Side-chain preferences of a minibinder against the ATP synthase epsilon chain

A phenylalanine on a β-strand is the most distinctive residue of this site on the ATP synthase epsilon chain of Prochlorococcus marinus. Around it lie aliphatic side chains, with a pair of glutamates on one flank and a proline-bearing loop on another. The binder is a helical protein of 89 residues. All structures and outcomes described here are computed predictions, and no affinity measurement supports them.

Target sequence: MSLTLRVLAPDQSVFDGTAEEVILPSTTGLIGILPGHISLVTALDIGVMRVRTNGAWNSIALMGGFAEVEADDVTVLVNGAELGDSIDATTAEAELEQAKAKVSQMEGQEPSTEKIKAQQTFNRARARVQATK

Starting binder sequence: DDDDDDDDDDRYKRFVARIIRKFAARVAARAGGDVVVIDEDDLFGDDGARFLRRLLSAVVDSDDSRLFREMYDLYNFYLDFLSRRKDDQ

This is the structural model for those sequences.
């Protein structure tokens, strides 16, 4: 028994196939989905989802979104996602260091839109690096 | 034919609408109101943002902070999708 998994962005299908297991970065924590899972709908954090196919794990970086599980169908809706295999790890690590430095520069500053944006950029960069591993 | 180019966008819209309808049902259950159904054309037209703001308002009244956070995230997700669509026009 397997899952049907679709990871959809507005202009493309990022993944469309079968999976043995899916791990989602829900706002409530990581959720593992196996065939026979009860129906649910959840918001997703900026983070990494993992997909097991043919005994191997693959990663997809998610820039937030929503997921629905229904009758062994898993649908993940995102405004941005990247297959881990498509991410250049060296570039992603450099971008993470830049984002980390920006957040560190703002340490101790009052809350602001710029500080929130810097934190989100750091979270996205971290997810992209994690997806390469 | 251009159907293949539009299939991902139309499929995405259908799933967005389905997610929104599921959350609208949760809001109705928590706030004690009737389930409000909005069709896909209205949802992705001029009335969609107002519909979602009404749902957010109803959730505030229900004092369900978790549902409020999820609805707020859904509203921003929807606005981000609309922003992408306008760039295509």
């Amino acid at each position: 028994m397997s899952l049907t998994l679709r990871v959809l962005a507005p202009d493309q299908s990022v993944f469309d196939g079968t999976a043995e297991e899916v791990i989602l970065p829900s706002t409530t924590g990581l959720i593992g989905i196996l065939p026979g899972h009860i129906s649910l709908v959840t918001a997703l954090d900026i983070g990494v989802m993992r997909v097991r196919t043919n005994g191997a794990w693959n990663s997809i970086a998610l820039m937030g979104g929503f997921a629905e599980v229904e009758a062994d169908d898993v649908t993940v809706l995102v405004n941005g996602a990247e297959l881990g295999d498509s991410i250049d790890a060296t570039t992603a690590e450099a971008e993470l260091e830049q984002a980390k430095a920006k957040v560190s520069q703002m340490e101790g500053q009052e809350p602001s839109t710029e500080k929130i944006k810097a934190q989100q950029t750091f979270n996205r960069a971290r997810a992209r690096v994690q997806a390469t591993k | 034919d251009d159907d293949d180019d539009d299939d991902d966008d139309d499929r995405y819209k259908r799933f967005v609408a389905r997610i929104i309808r599921k959350f609208a049902a949760r809001v109705a259950a928590r706030a004690g109101g009737d389930v409000v159904v909005i069709d896909e054309d209205d949802l992705f037209g001029d009335d969609g943002a107002r519909f979602l703001r009404r749902l957010l308002s109803a959730v505030v009244d229900s004092d369900d902070s978790r549902l409020f956070r999820e609805m707020y995230d859904l509203y921003n997700f929807y606005l981000d999708f609309l922003s992408r669509r306008k760039d295509d026009q």

The starting binder engages the target through its first and fourth helices. In the first, Y12 and F15 lie against target L8 and L77, I19 and F23 cover target V41 and F66, and R18 and K22 form salt bridges in the glutamate patch, E68 and E70. In the fourth, L74 and F77 meet target F66, while F81 and R84 reach target P10. Substitutions always refer to the binder, and each design is made from and compared with the incumbent, the best design up to that point.

The first design, F23Y, is predicted to be helpful. Tyrosine rests against target V41 and F66 just as phenylalanine does, while binder R84 loses touch with target P10. The added hydroxyl may suit a position near the target's polar backbone, but the contacts at this stage do not explain the gain. Y23 is carried forward.

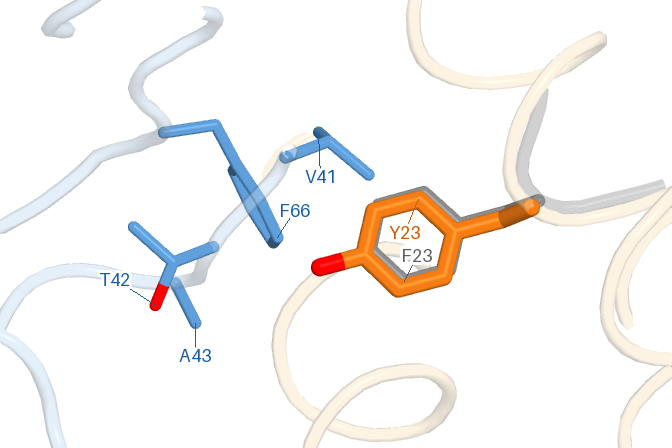
F23Y beside target V41, T42, A43 and F66, with the old side chain in gray, the new one in orange and target residues in blue. The close-ups each come from a single predicted structure, whose polar contacts are dashed; the text follows the consensus of the predictions, so the two can differ.

For Y12M the predicted effect is negative. The tyrosine spreads over target L8, A9, P10, L77 and V78 and hydrogen-bonds to the V78 backbone, whereas methionine keeps only L8, P10 and L77. A flexible chain probably fills this hydrophobic patch less well than a flat ring, and the incumbent stands.

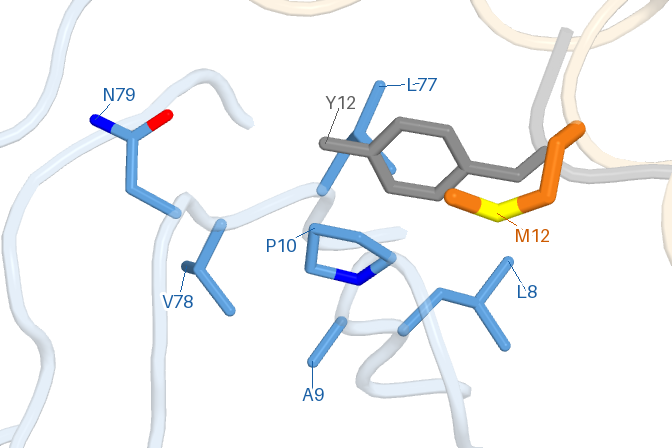
Y12M among target L8, A9, P10, L77, V78 and N79.

K22E with D80T is predicted to be harmful. Reversing the charge at binder position 22 removes the salt bridges to target E68 and E70, leaving only contact with V41, and T80 gives up the aspartate's hydrogen bond to target N79. Repulsion between carboxylates is a plausible cause, although either substitution could contribute. Neither is kept.

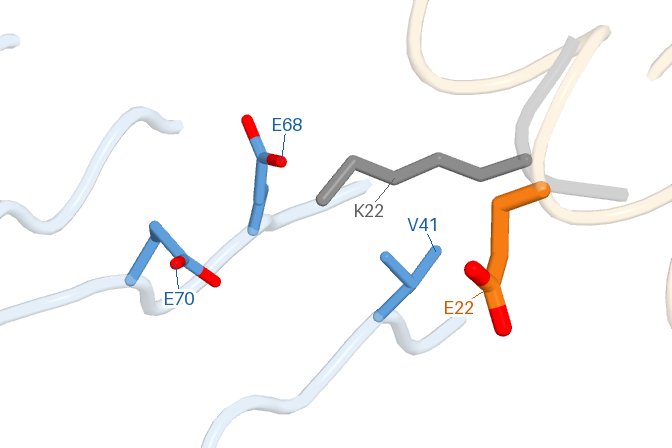
K22E with target V41, E68 and E70.

Pairing V60A with R84F has a positive predicted effect. Binder position 60, in the third helix, makes no lasting contact with the target as either residue. In the fourth helix, F84 trades the arginine's contact with target N79 for P10 and D11. Aromatic rings stack well against proline, which suggests an explanation, though the pair is not separated. Both enter the incumbent.

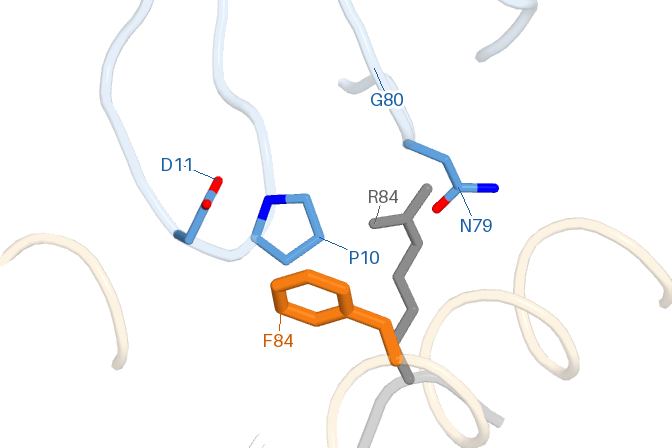
R84F near target P10, D11, N79 and G80.

L74Y together with F81Y is predicted to be very harmful and is discarded. Binder position 74 still meets target F66, and position 81 still meets P10, but binder I19 loses target F66 and binder R66 loses target T28. The extra bulk or the hydroxyls may disturb how the helices sit, with neither tyrosine singled out.

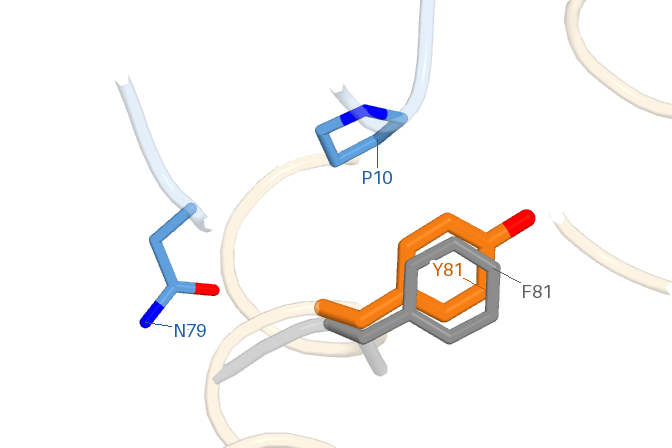
F81Y next to target P10 and N79.

The predicted effect of E70F with F84I is strongly negative. In the incumbent, binder E70 touches target A43 and binder F84 lies over target P10 and D11. The new design cannot be placed reliably on the target, so there are no new contacts to interpret, and both substitutions are dropped.

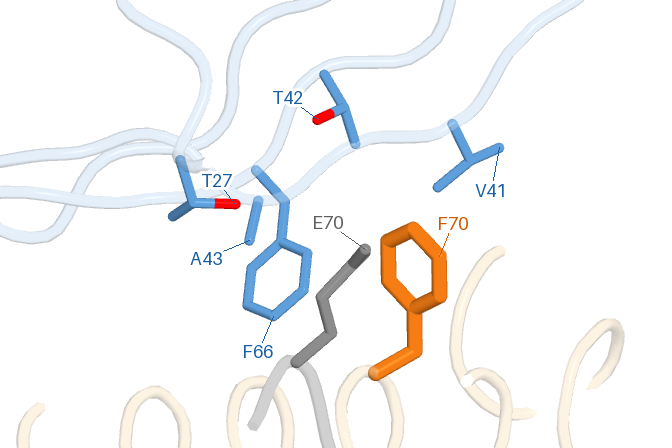
E70F in the vicinity of target T27, V41, T42, A43 and F66.

Y12F combined with D73M is predicted to be helpful. F12 retains target L8, A9, P10 and L77 without the hydrogen bond to the V78 backbone, suggesting that the ring matters more than its hydroxyl. In the fourth helix, D73 only grazes target T27, A43 and F66, while methionine settles against T27 and A43, plausibly a better match for this weakly polar surface. The pair joins the incumbent.

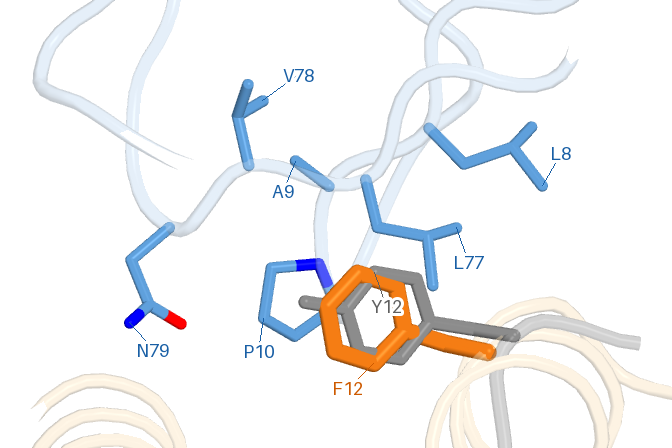
Y12F surrounded by target L8, A9, P10, L77, V78 and N79.

R18K with M73A gives a negative predicted effect. K18 preserves the salt bridge to target E68 and adds another to target E70, but A73 is too short for target T27 and A43 and merely brushes F66. Lost packing is the likelier cause, although the lysine is not tested alone. The incumbent keeps R18 and M73.

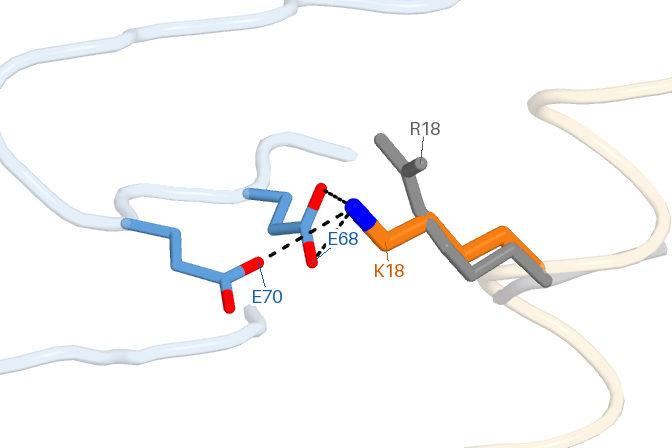
R18K facing target E68 and E70.

A25R and R30A together are predicted to be harmless, with no clear benefit. Both positions are in the binder's first helix, and neither engages the target consistently before or after, so moving the charge probably matters little. The incumbent is retained.

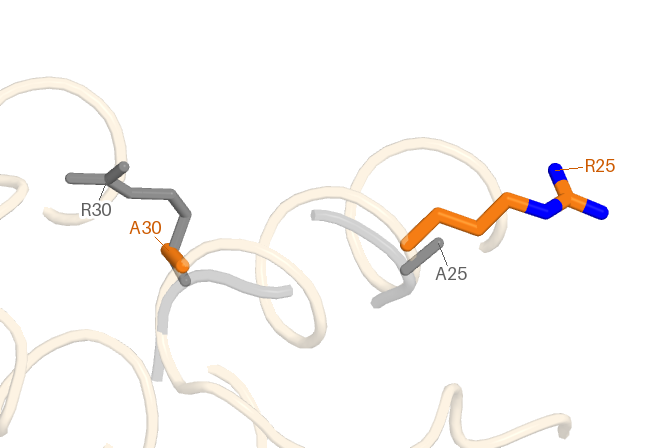
A25R and R30A, with no target residue near enough to be drawn.

The design carrying F12W and F84M is predicted to be harmful. Tryptophan keeps target L8, A9 and P10 but loses L77, while methionine stays beside target P10 and exchanges D11 for N79. The larger ring may fit poorly, or the ring at binder position 84 may be missed. Both phenylalanines remain.

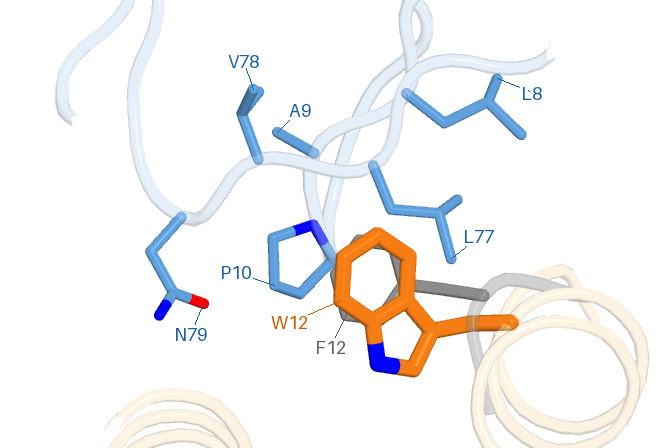
F12W alongside target L8, A9, P10, L77, V78 and N79.

F77L alone has a strongly negative predicted effect. The binder's F77 spans target G65, F66, L77, V78 and N79, and leucine reaches all of these except G65. Elsewhere, binder F12 loses target L8 and A9, and binder F15 shifts from L8 towards E68. The ring probably fills the space left open by the glycine and thereby helps position both helices. It is retained.

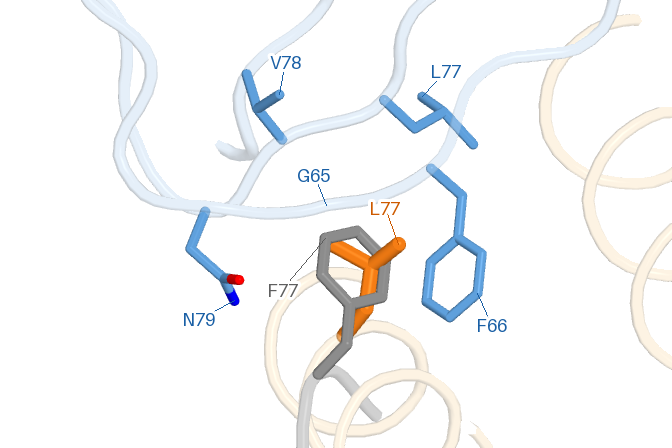
Binder F77L against target G65, F66, L77, V78 and N79.

E70F with F81R is predicted to be very harmful. Binder E70 and F81 touch target A43 and P10 in the incumbent, but the substituted design finds no dependable binding position and is set aside. E70F is common to both designs with this result, which makes it suspect, although each also removes a ring from target P10.

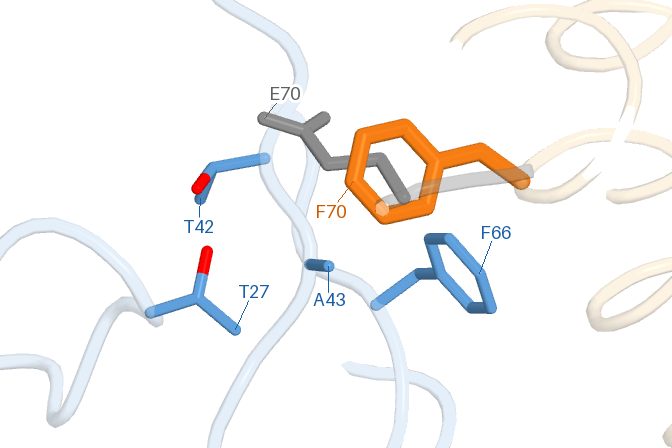
E70F near target T27, T42, A43 and F66.

For R11L with D46P, the predicted effect is positive. In the first helix, R11 only skims target L8 and S13, whereas leucine makes hydrophobic contact with L8. Binder position 46 lies in a loop that does not engage the target, where proline might restrict flexibility. Either could account for the gain, and both are adopted.

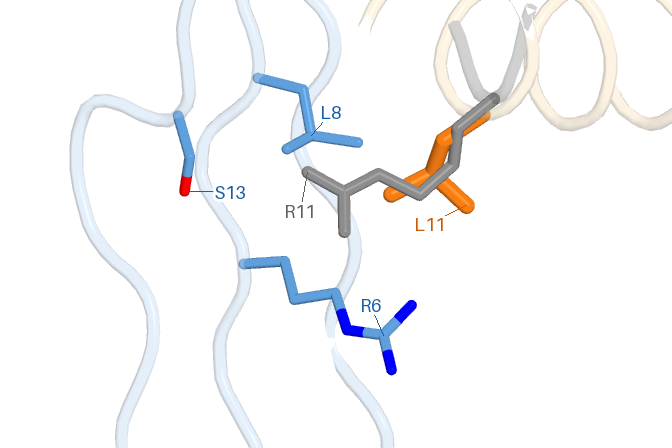
R11L beside target R6, L8 and S13.

F15G with D88N is predicted to be helpful. F15 lies against target L8, T75 and L77, while glycine scarcely reaches L77, and binder L11 also loses target L8. Position 88, near the binder's C-terminus, has no persistent contact as either residue. The contacts do not explain this gain, particularly as glycine usually destabilizes helices. Both substitutions pass into the incumbent.

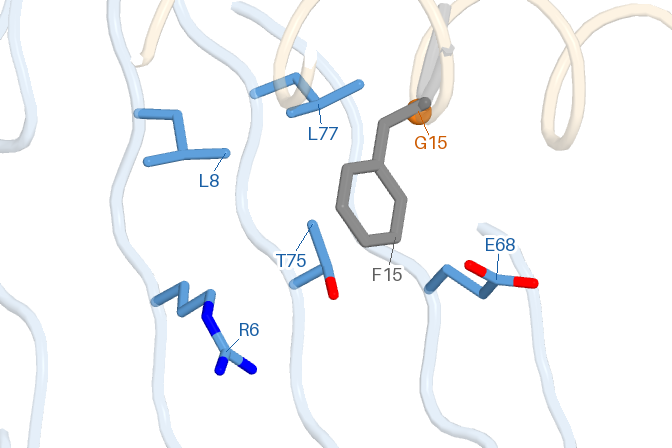
F15G with target R6, L8, E68, T75 and L77.

D8I is predicted to be harmless. The aspartate, in the binder's first helix, has no stable partner in the incumbent, and isoleucine gains contact with target D11 and Q12. These polar residues probably offer a hydrophobic side chain little, and the substitution is not kept.

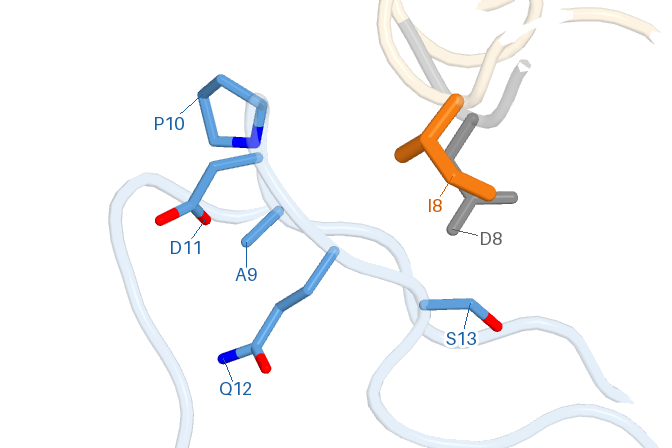
D8I near target A9, P10, D11, Q12 and S13.

Combining D8I with D80N leaves the predicted effect neutral. I8 now touches target D11, Q12 and S13, while binder position 80 is at the edge of contact with target N79 as either aspartate or asparagine. The added contact again brings no clear advantage, and the incumbent is unchanged.

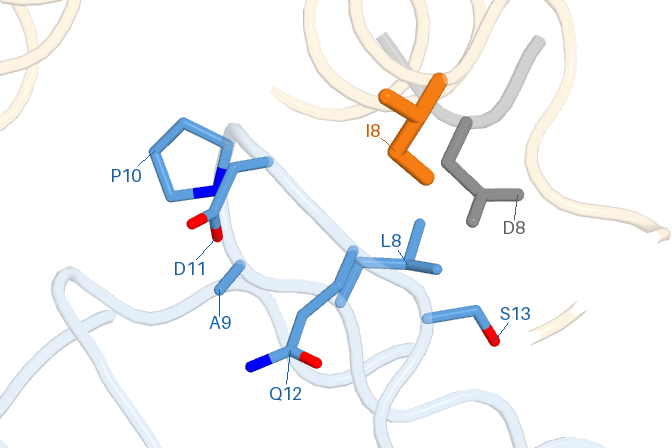
D8I with target L8, A9, P10, D11, Q12 and S13.

The best design overall is therefore the one that arises from F15G and D88N, carrying R11L, Y12F, F15G, F23Y, D46P, V60A, D73M, R84F and D88N. Its predicted binding is far better than that of the start, and its interface is modelled with confidence.

Final binder sequence: DDDDDDDDDDLFKRGVARIIRKYAARVAARAGGDVVVIDEDDLFGPDGARFLRRLLSAVADSDDSRLFREMYMLYNFYLDFLSFRKDNQ

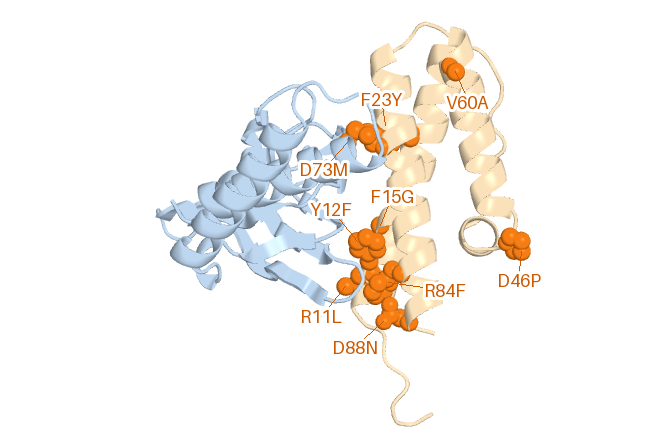
The whole final complex, with the target in pale blue, the binder in pale orange and side chains that differ from the start as orange spheres.

The predictions favor a hydrophobic center around target F66, made of binder I19, Y23, M73, L74 and F77. Phenylalanine at 77 has the clearest support, from a substitution tested alone. Tyrosine is preferred at 23, where in the final model it hydrogen-bonds to the backbone of target A43, and a long nonpolar chain at 73 appears to suit target T27 and A43. Around target P10, the favored designs place phenylalanines at binder positions 12, 81 and 84. Opposite target E68 and E70, they keep positive charges at 18 and 22, with binder R26 nearby hydrogen-bonding to the backbone of target V41.

The predictions disfavor leucine at binder position 77 and methionine at 12. On the weaker evidence of paired substitutions, they also caution against an acid at 22, alanine at 73, phenylalanine at 70, tryptophan at 12, tyrosines at 74 and 81, and removal of the rings at 81 or 84. Extra hydrophobic contact at 8 offers no clear predicted gain, and position 15 appears not to need a large side chain.